Tuning a minibinder against a Streptomyces recombinase domain protein

The target is a resolvase/invertase-type recombinase catalytic domain-containing protein from Streptomyces.

Target sequence: MTRTSTPAVLYICASRSQDVPGVAHERAVQEGRDFAVKNGLRIVAEIVDRYGEPVPQRRAGWLRVREMAEQGEAEVVITRWPNALSPVSEFRHPELDHLGRHGAQLFFSWAPLSAMAGGGGAR

Starting minibinder: QTLRYSELYTPEGKKIYAEIRRVSKKVVDGKISAKRLAKKLGVTVDEVSDIAEFYSFDIDSVVYYGKAQGLSDEEMDELIQQALRIVKAANQ

The two are predicted to dock like this:
């Protein structure tokens, strides 16, 4: 029997950049792939939804993510930050509960810029 | 002006975060130039756009992000300072 790394779905629902349309998608994909490498995750699907619909279950891509968790095909879901799932916390909670009931866990791939940290140790 | 993570849900903390969110939404909506802010902050336009989008989220989203990522209170303080730096740069 061969051990495999943890199967993950990369879910992208990125808003458009104000100045450069389309570039946010490429950054979100790269960010998610880097997160998977760092954490030993195997991306088994990259699923994309168009930004705009706040209710996750009204998005075709997210319904596929739910199905993959239900079938045991994904144990991790990677997305950028909470609002990629929904800007409304009440719409996020049911989805997080659903993933948890099916043994899947949600992780966020976005990391804040350290260069802009306040740097309390001025030296 | 400072704001600590432990103070976020106090009445004063909510007022300060509402201002952070208001300014961040203006950057997201293009009412404040992301290019101008990027120059002031020494980062790329894409980086400013991402940060502004993140801080346009409600308090619950930011707190949930921190908990899900396992951030310490000190790391959450750094996130809040980042948001305050955006607001400060926008007001200059």
């Amino acid at each position: 029997m061969t051990r495999t790394s943890t199967p993950a779905v990369l879910y992208i629902c990125a808003s458009r950049s104000q100045d450069v349309p389309g570039v946010a998608h490429e950054r979100a994909v790269q960010e998610g792939r880097d997160f998977a490498v760092k954490n030993g995750l195997r991306i088994v699907a990259e699923i994309v939804d168009r930004y705009g619909e706040p209710v996750p279950q009204r998005r075709a891509g997210w319904l596929r993510v739910r199905e993959m968790a239900e079938q045991g095909e994904a144990e991790v879901v990677i997305t950028r930050w909470p609002n990629a799932l929904s800007p409304v916390s009440e719409f996020r909670h049911p989805e997080l509960d659903h993933l948890g009931r099916h043994g899947a866990q949600l992780f966020f791939s976005w990391a804040p810029l350290s260069a802009m940290a306040g740097g309390g140790g001025a030296r | 002006q400072t704001l600590r993570y432990s103070e976020l849900y106090t009445p004063e903390g909510k007022k300060i975060y509402a201002e952070i969110r208001r300014v961040s939404k203006k950057v997201v909506d293009g009412k404040i130039s992301a290019k101008r802010l990027a120059k002031k902050l020494g980062v790329t336009v894409d980086e400013v756009s991402d940060i502004a989008e993140f801080y346009s989220f409600d308090i619950d989203s930011v707190v949930y992000y921190g908990k899900a990522q396992g951030l310490s209170d000190e790391e959450m303080d750094e996130l809040i300072q980042q948001a305050l730096r955006i607001v400060k740069a926008a007001n200059q």

All structures and effects on binding here are computed, and none has been tested in an experiment.

Round 1. What does Y64->E, in the binder's fourth helix, do to binding?

Prediction: The mutant is predicted to bind more tightly than the starting design. Tyrosine rests against the target's P82, L96 and F108, whereas glutamate forms a salt bridge with target R92 and a hydrogen bond to H93. Pairing with these polar neighbors seems to be worth more than covering the hydrophobic patch. This variant becomes the incumbent, the best design so far and the base for the next mutation.

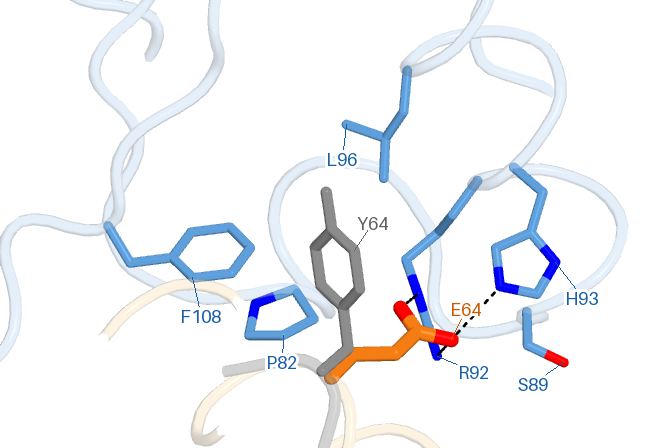
Y64->E, with the old side chain in gray, the new one in orange, and target residues including P82, R92, H93 and F108 in blue. Each close-up shows one of several predicted models, with close polar atoms joined by dashes; the text counts only contacts that most of the models share.

Round 2. How does Y55->F, which removes a hydroxyl from the binder's third helix, fare?

Prediction: It is predicted to bind far more weakly, and the incumbent stays. Y55 has no steady contact with the target, yet the phenylalanine version cannot be placed reliably in a complex. The contacts do not explain this, though the hydroxyl might support the binder's own fold.

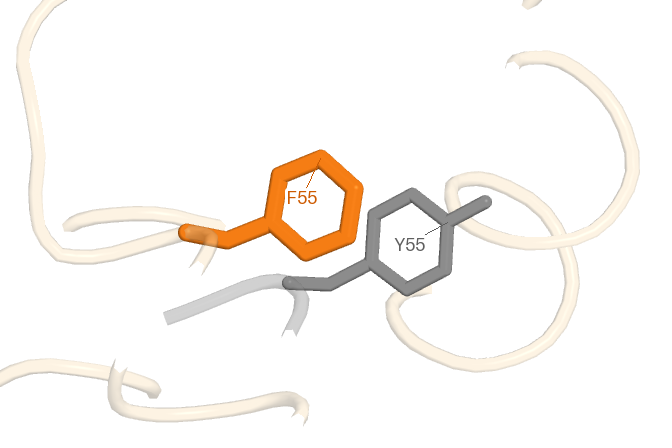
Y55->F, with no target residue close enough to draw.

Round 3. What about histidine in the binder's fourth helix, E64->H?

Prediction: This variant is expected to bind much more weakly, so glutamate is kept. E64 pairs with target R92 and H93, while histidine yields no dependable bound arrangement to inspect. Losing the negative charge beside R92 plausibly contributes, but may not be the whole story, since the uncharged tyrosine does settle against the target.

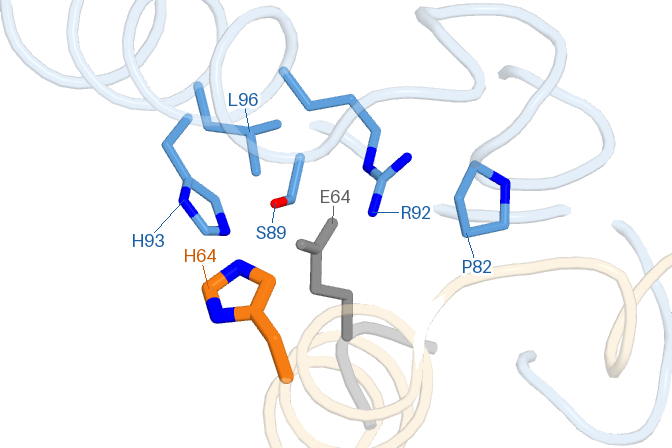
E64->H beside target P82, S89, R92, H93 and L96.

Round 4. What follows from F54->W, a larger ring in the binder's third helix?

Prediction: Modeled binding is far weaker, and the mutation is dropped. F54 lies against the target's W81 and W110, an aromatic surface well suited to a phenyl ring. With tryptophan, no trustworthy complex emerges. One reasonable inference is that the space is too snug for the bigger side chain.

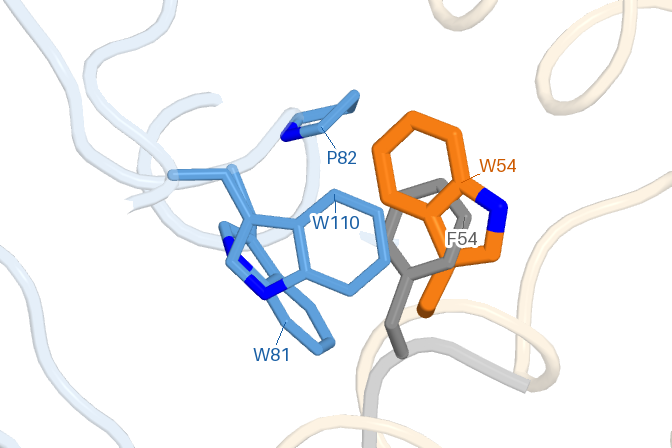
F54->W with target W81, P82 and W110.

Round 5. Does Q69->K, in the binder's fourth helix, change anything?

Prediction: The lysine variant is predicted to bind more tightly and takes over as incumbent. In the previous incumbent, glutamine only grazes target F108 and W110. Lysine hydrogen bonds to the backbone of both, and its own backbone bonds to target R123. Its length and charged amino group probably help it reach backbone carbonyls, which can serve as partners even where the target's side chains are hydrophobic.

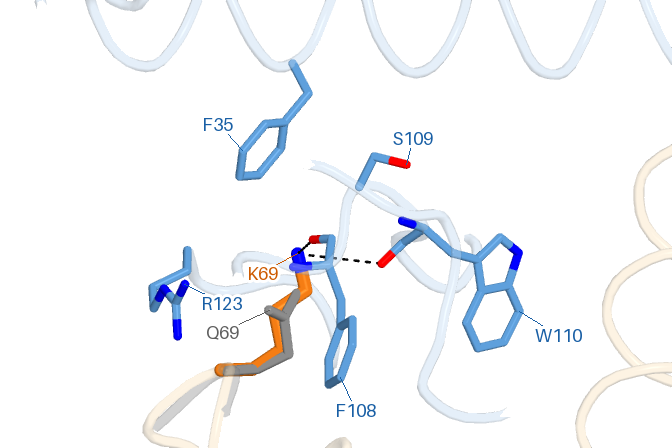
Q69->K among target F35, F108, S109, W110 and R123.

Round 6. What is the effect of T44->S in a binder loop?

Prediction: Computed binding is about the same, so T44 stays. Neither threonine nor serine keeps a contact with the target, and the methyl group that distinguishes them appears to matter little here.

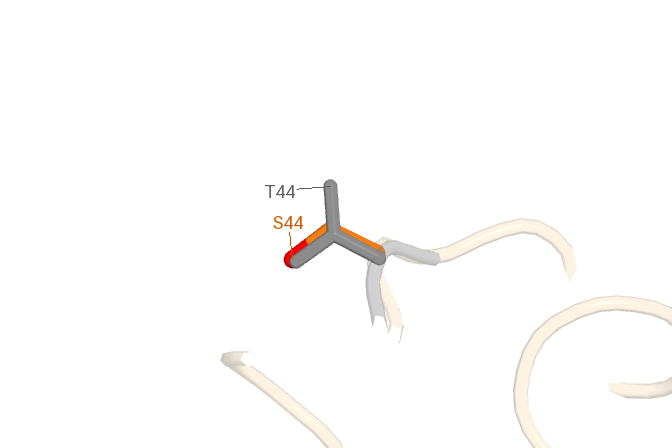
T44->S, with no target residue near enough to show.

Round 7. What happens when E78->K reverses a charge in the binder's fifth helix?

Prediction: The design is expected to bind about as tightly as the incumbent, which is retained. Glutamate brushes target A117 and G120, and lysine brushes only A117. These small, uncharged residues presumably give neither charge an advantage.

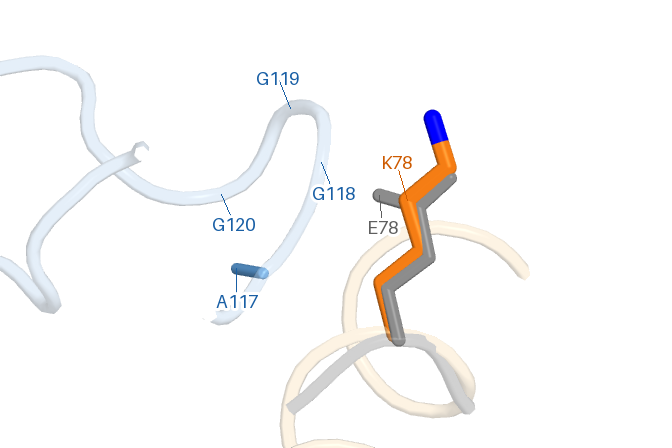
E78->K near target A117, G118, G119 and G120.

Round 8. How does F57->G, which removes a side chain from a binder loop, turn out?

Prediction: It is predicted to bind more tightly, and joins Y64->E/Q69->K in the incumbent. Phenylalanine sits against target W81 and N83, while glycine only skims N83 and P87. The binder also shifts on the target. Its R21 gains a hydrogen bond to the backbone of target P87, its D50 settles against target W81, and its E53 meets target A14. The backbone bond from binder K69 to target R123 is lost.

Removing the ring, or making the loop more flexible, may let the rest of the binder seat better. A side chain can touch the target and still stand in the way of a better overall fit.

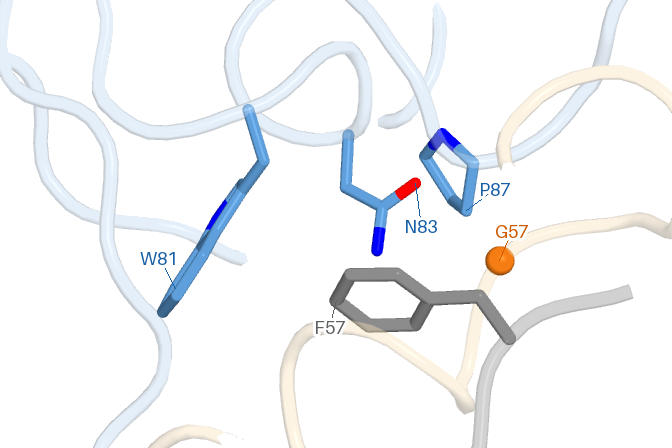
F57->G with target W81, N83 and P87.

Round 9. What comes of D50->F, an aromatic in place of an acid in the binder's third helix?

Prediction: This mutant is predicted to bind more weakly and is set aside. Aspartate forms salt bridges with target R27 and R80 and lies against W81 and W110. Phenylalanine touches target V23, A24, R27 and R80 but cannot make those bridges. Elsewhere, binder V28 and V45 gain contacts with target Y51 and V20, respectively, while binder D46 and E53 lose their packing against target R27 and A14. The new hydrophobic contacts apparently do not repay the lost charge pairing.

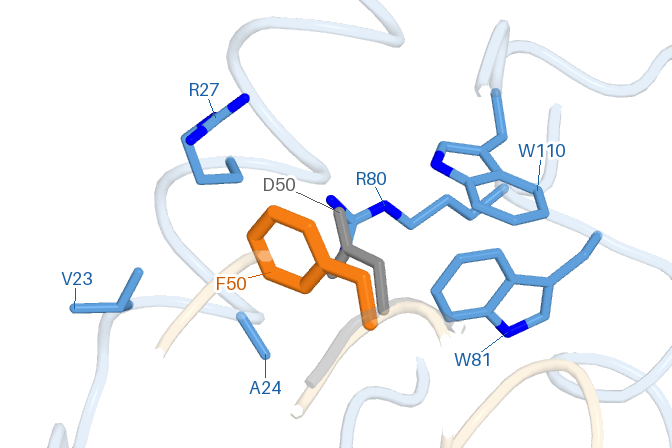
D50->F among target V23, A24, R27, R80, W81 and W110.

Round 10. Does S56->H, in the binder's third helix, make a difference?

Prediction: No clear change in binding is computed, and the incumbent holds. Serine makes only glancing contact with target N83 and P87. Histidine presses against both and hydrogen bonds to target Y51, while binder D50 gains a hydrogen bond to target W110. The contacts do not reveal why these additions bring no benefit.

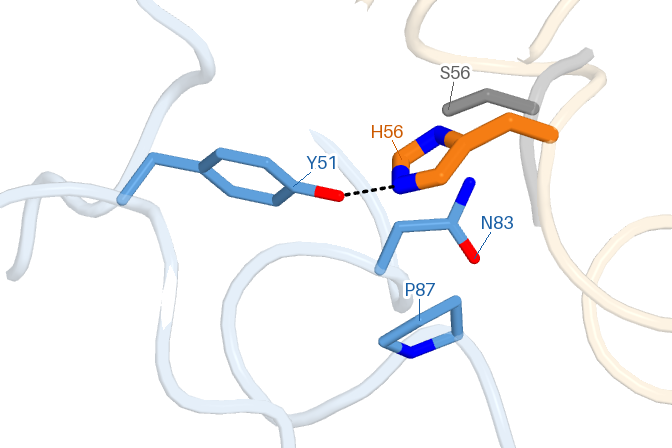
S56->H beside target Y51, N83 and P87.

Round 11. What does the slightly longer side chain of V28->I do in the binder's first helix?

Prediction: Expected binding stays level, so valine remains. Valine grazes target S15 and R16, and isoleucine grazes R16 and Q18, suggesting that the position is peripheral either way. A salt bridge also appears between binder E75 and target R123, with no evident payoff.

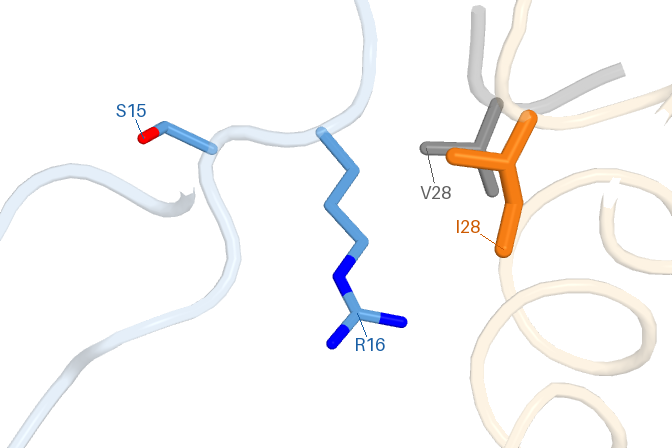
V28->I near target S15 and R16.

Round 12. How about S61->V, a nonpolar replacement in the binder's fourth helix?

Prediction: The two versions are predicted to bind about equally, and serine is kept. S61 rests on target P82 and hydrogen bonds to N83. Valine gives up that bond but fits against both residues, so the added packing may offset the loss.

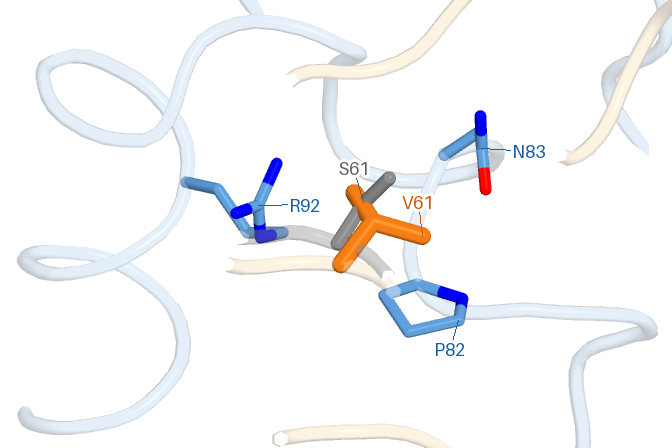
S61->V with target P82, N83 and R92.

Round 13. What if I32->T makes a binder loop more polar?

Prediction: Modeled affinity is essentially unchanged, and the mutation is not carried forward. Neither side chain steadily engages the target. Binder E53 loses a hydrogen bond to target S15, which hints that this particular bond is not decisive.

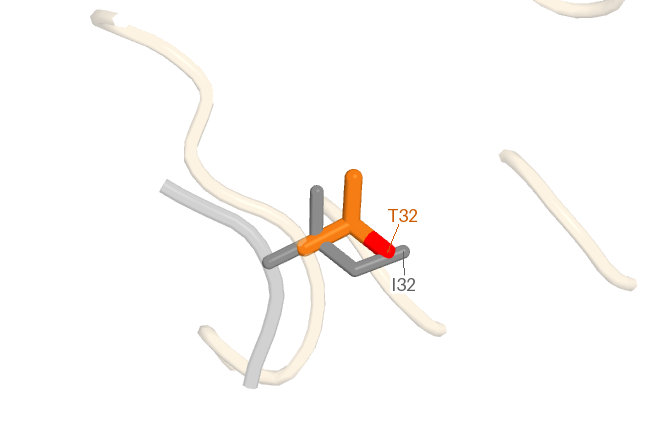
I32->T, with no target residue within drawing range.

Round 14. How does S56->N, an amide in the binder's third helix, compare?

Prediction: It is expected to bind much as the incumbent does, so S56 stays. Asparagine trades serine's light touch on target N83 and P87 for a hydrogen bond to target Y51, and binder E78 picks up contact with target L113. Histidine and asparagine thus both reach Y51 without a gain, perhaps because the new bond only replaces one made to water.

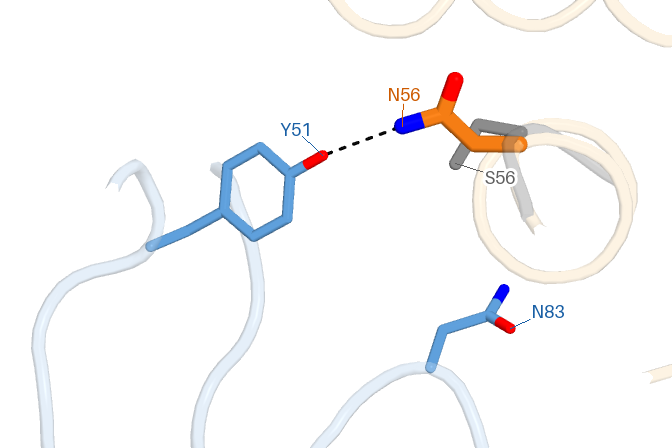
S56->N beside target Y51 and N83.

Round 15. What does Q82->F, an aromatic ring in the binder's fifth helix, bring?

Prediction: Computed binding hardly moves, and glutamine is retained. In the incumbent, Q82 just brushes target P112 and L113, and phenylalanine finds no lasting contact at all. Having hydrophobic target residues nearby does not ensure that a ring will settle on them.

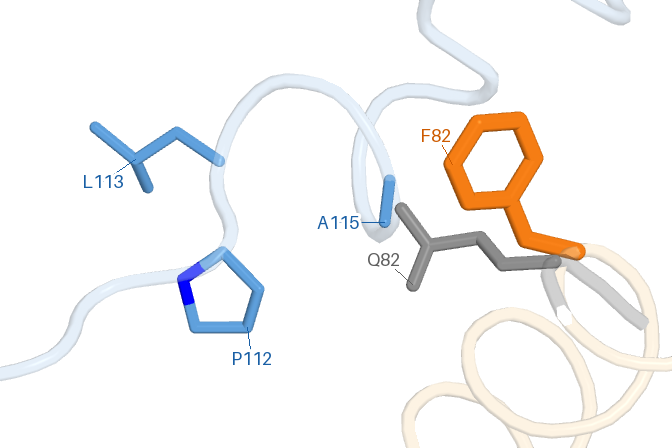
Q82->F near target P112, L113 and A115.

Round 16. Does the altered branching of L84->I matter in the binder's fifth helix?

Prediction: The mutant is predicted to bind about as tightly, leaving the incumbent in place. Neither isomer has a steady partner on the target. Binder E78 gains contact with target L113 and binder E53 loses a hydrogen bond to target S15, changes that seem either minor or offsetting.

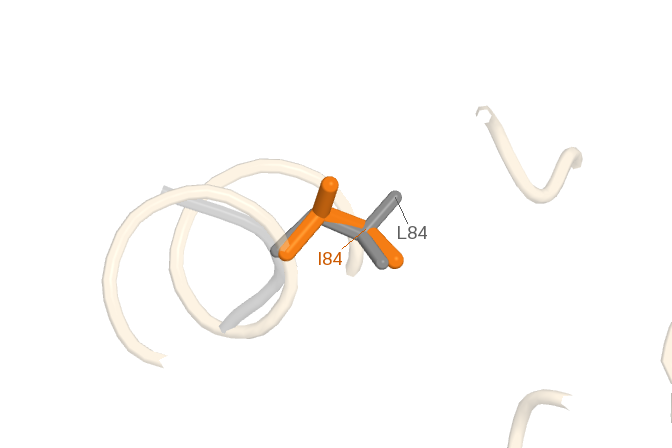
L84->I, with no target residue close enough to appear.

Round 17. What happens with tryptophan in the binder's third helix, D50->W?

Prediction: The design is expected to bind more weakly, so aspartate stays. Tryptophan leans on target R80 and W81, but aspartate's salt bridges to R27 and R80 are gone. Packing is also lost between binder D46 and target R27, and between binder L79 and target P112. Both aromatic replacements suggest that this arginine-flanked site prefers a small acid, although they do not separate the effects of charge and size.

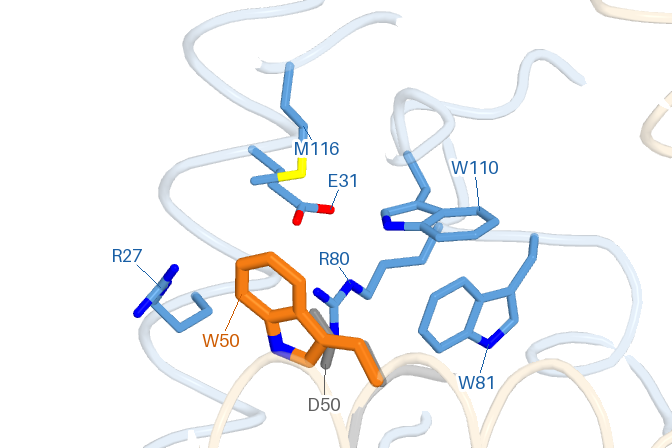
D50->W among target R27, E31, R80, W81, W110 and M116.

Round 18. What is the result of E75->I, which removes a charge from the binder's fifth helix?

Prediction: Modeled binding is about the same, and E75 is kept. Glutamate makes only faint contact with target M116, and isoleucine makes none that persists, so there seems to be little at stake in this swap.

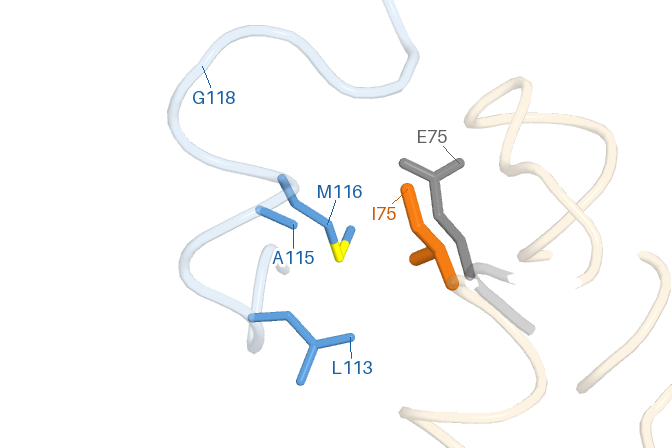
E75->I near target L113, A115, M116 and G118.

The best design overall carries F57->G/Y64->E/Q69->K. It is predicted to bind far more tightly than the starting design, and its interface is modeled with confidence.

Final minibinder: QTLRYSELYTPEGKKIYAEIRRVSKKVVDGKISAKRLAKKLGVTVDEVSDIAEFYSGDIDSVVEYGKAKGLSDEEMDELIQQALRIVKAANQ

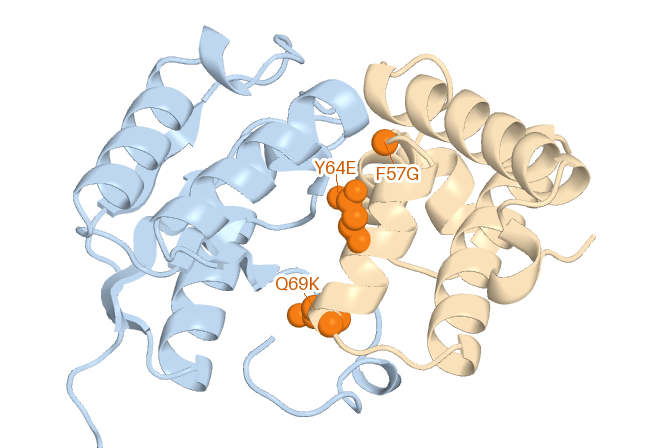
The whole final complex, with the target in pale blue, the binder in pale orange, and F57->G/Y64->E/Q69->K as orange spheres.

What does this target want from a binder? The predictions favor a hydrophobic center with well-placed charges around it, supplied mainly by the binder's third and fourth helices. Binder F54 lies against target W81 and W110, and binder Y65 against target P82, F108 and W110, with further packing from binder I51, A68 and L79. Of these positions only 54 is varied, and there phenylalanine is strongly preferred to tryptophan.

Around that center, the predictions favor acids facing the target's arginines: aspartate at binder position 50 for R27 and R80, and glutamate at position 64 for R92 and the neighboring H93. Binder D46 and D58 follow the same pattern in the model, pairing with target R27 and R92, respectively. Lysine is preferred at position 69, where it reaches the backbone of target F108, and glycine at 57, where it seems to allow a better overall fit. Position 61 accepts either serine or valine.

The changes to avoid, by these predictions, are aromatics at binder position 50, tryptophan at 54, histidine at 64 and phenylalanine at 55, even though Y55 has no steady target contact. The swaps tried on the fringe of the interface, including those that add a hydrogen bond, leave expected binding about where it is.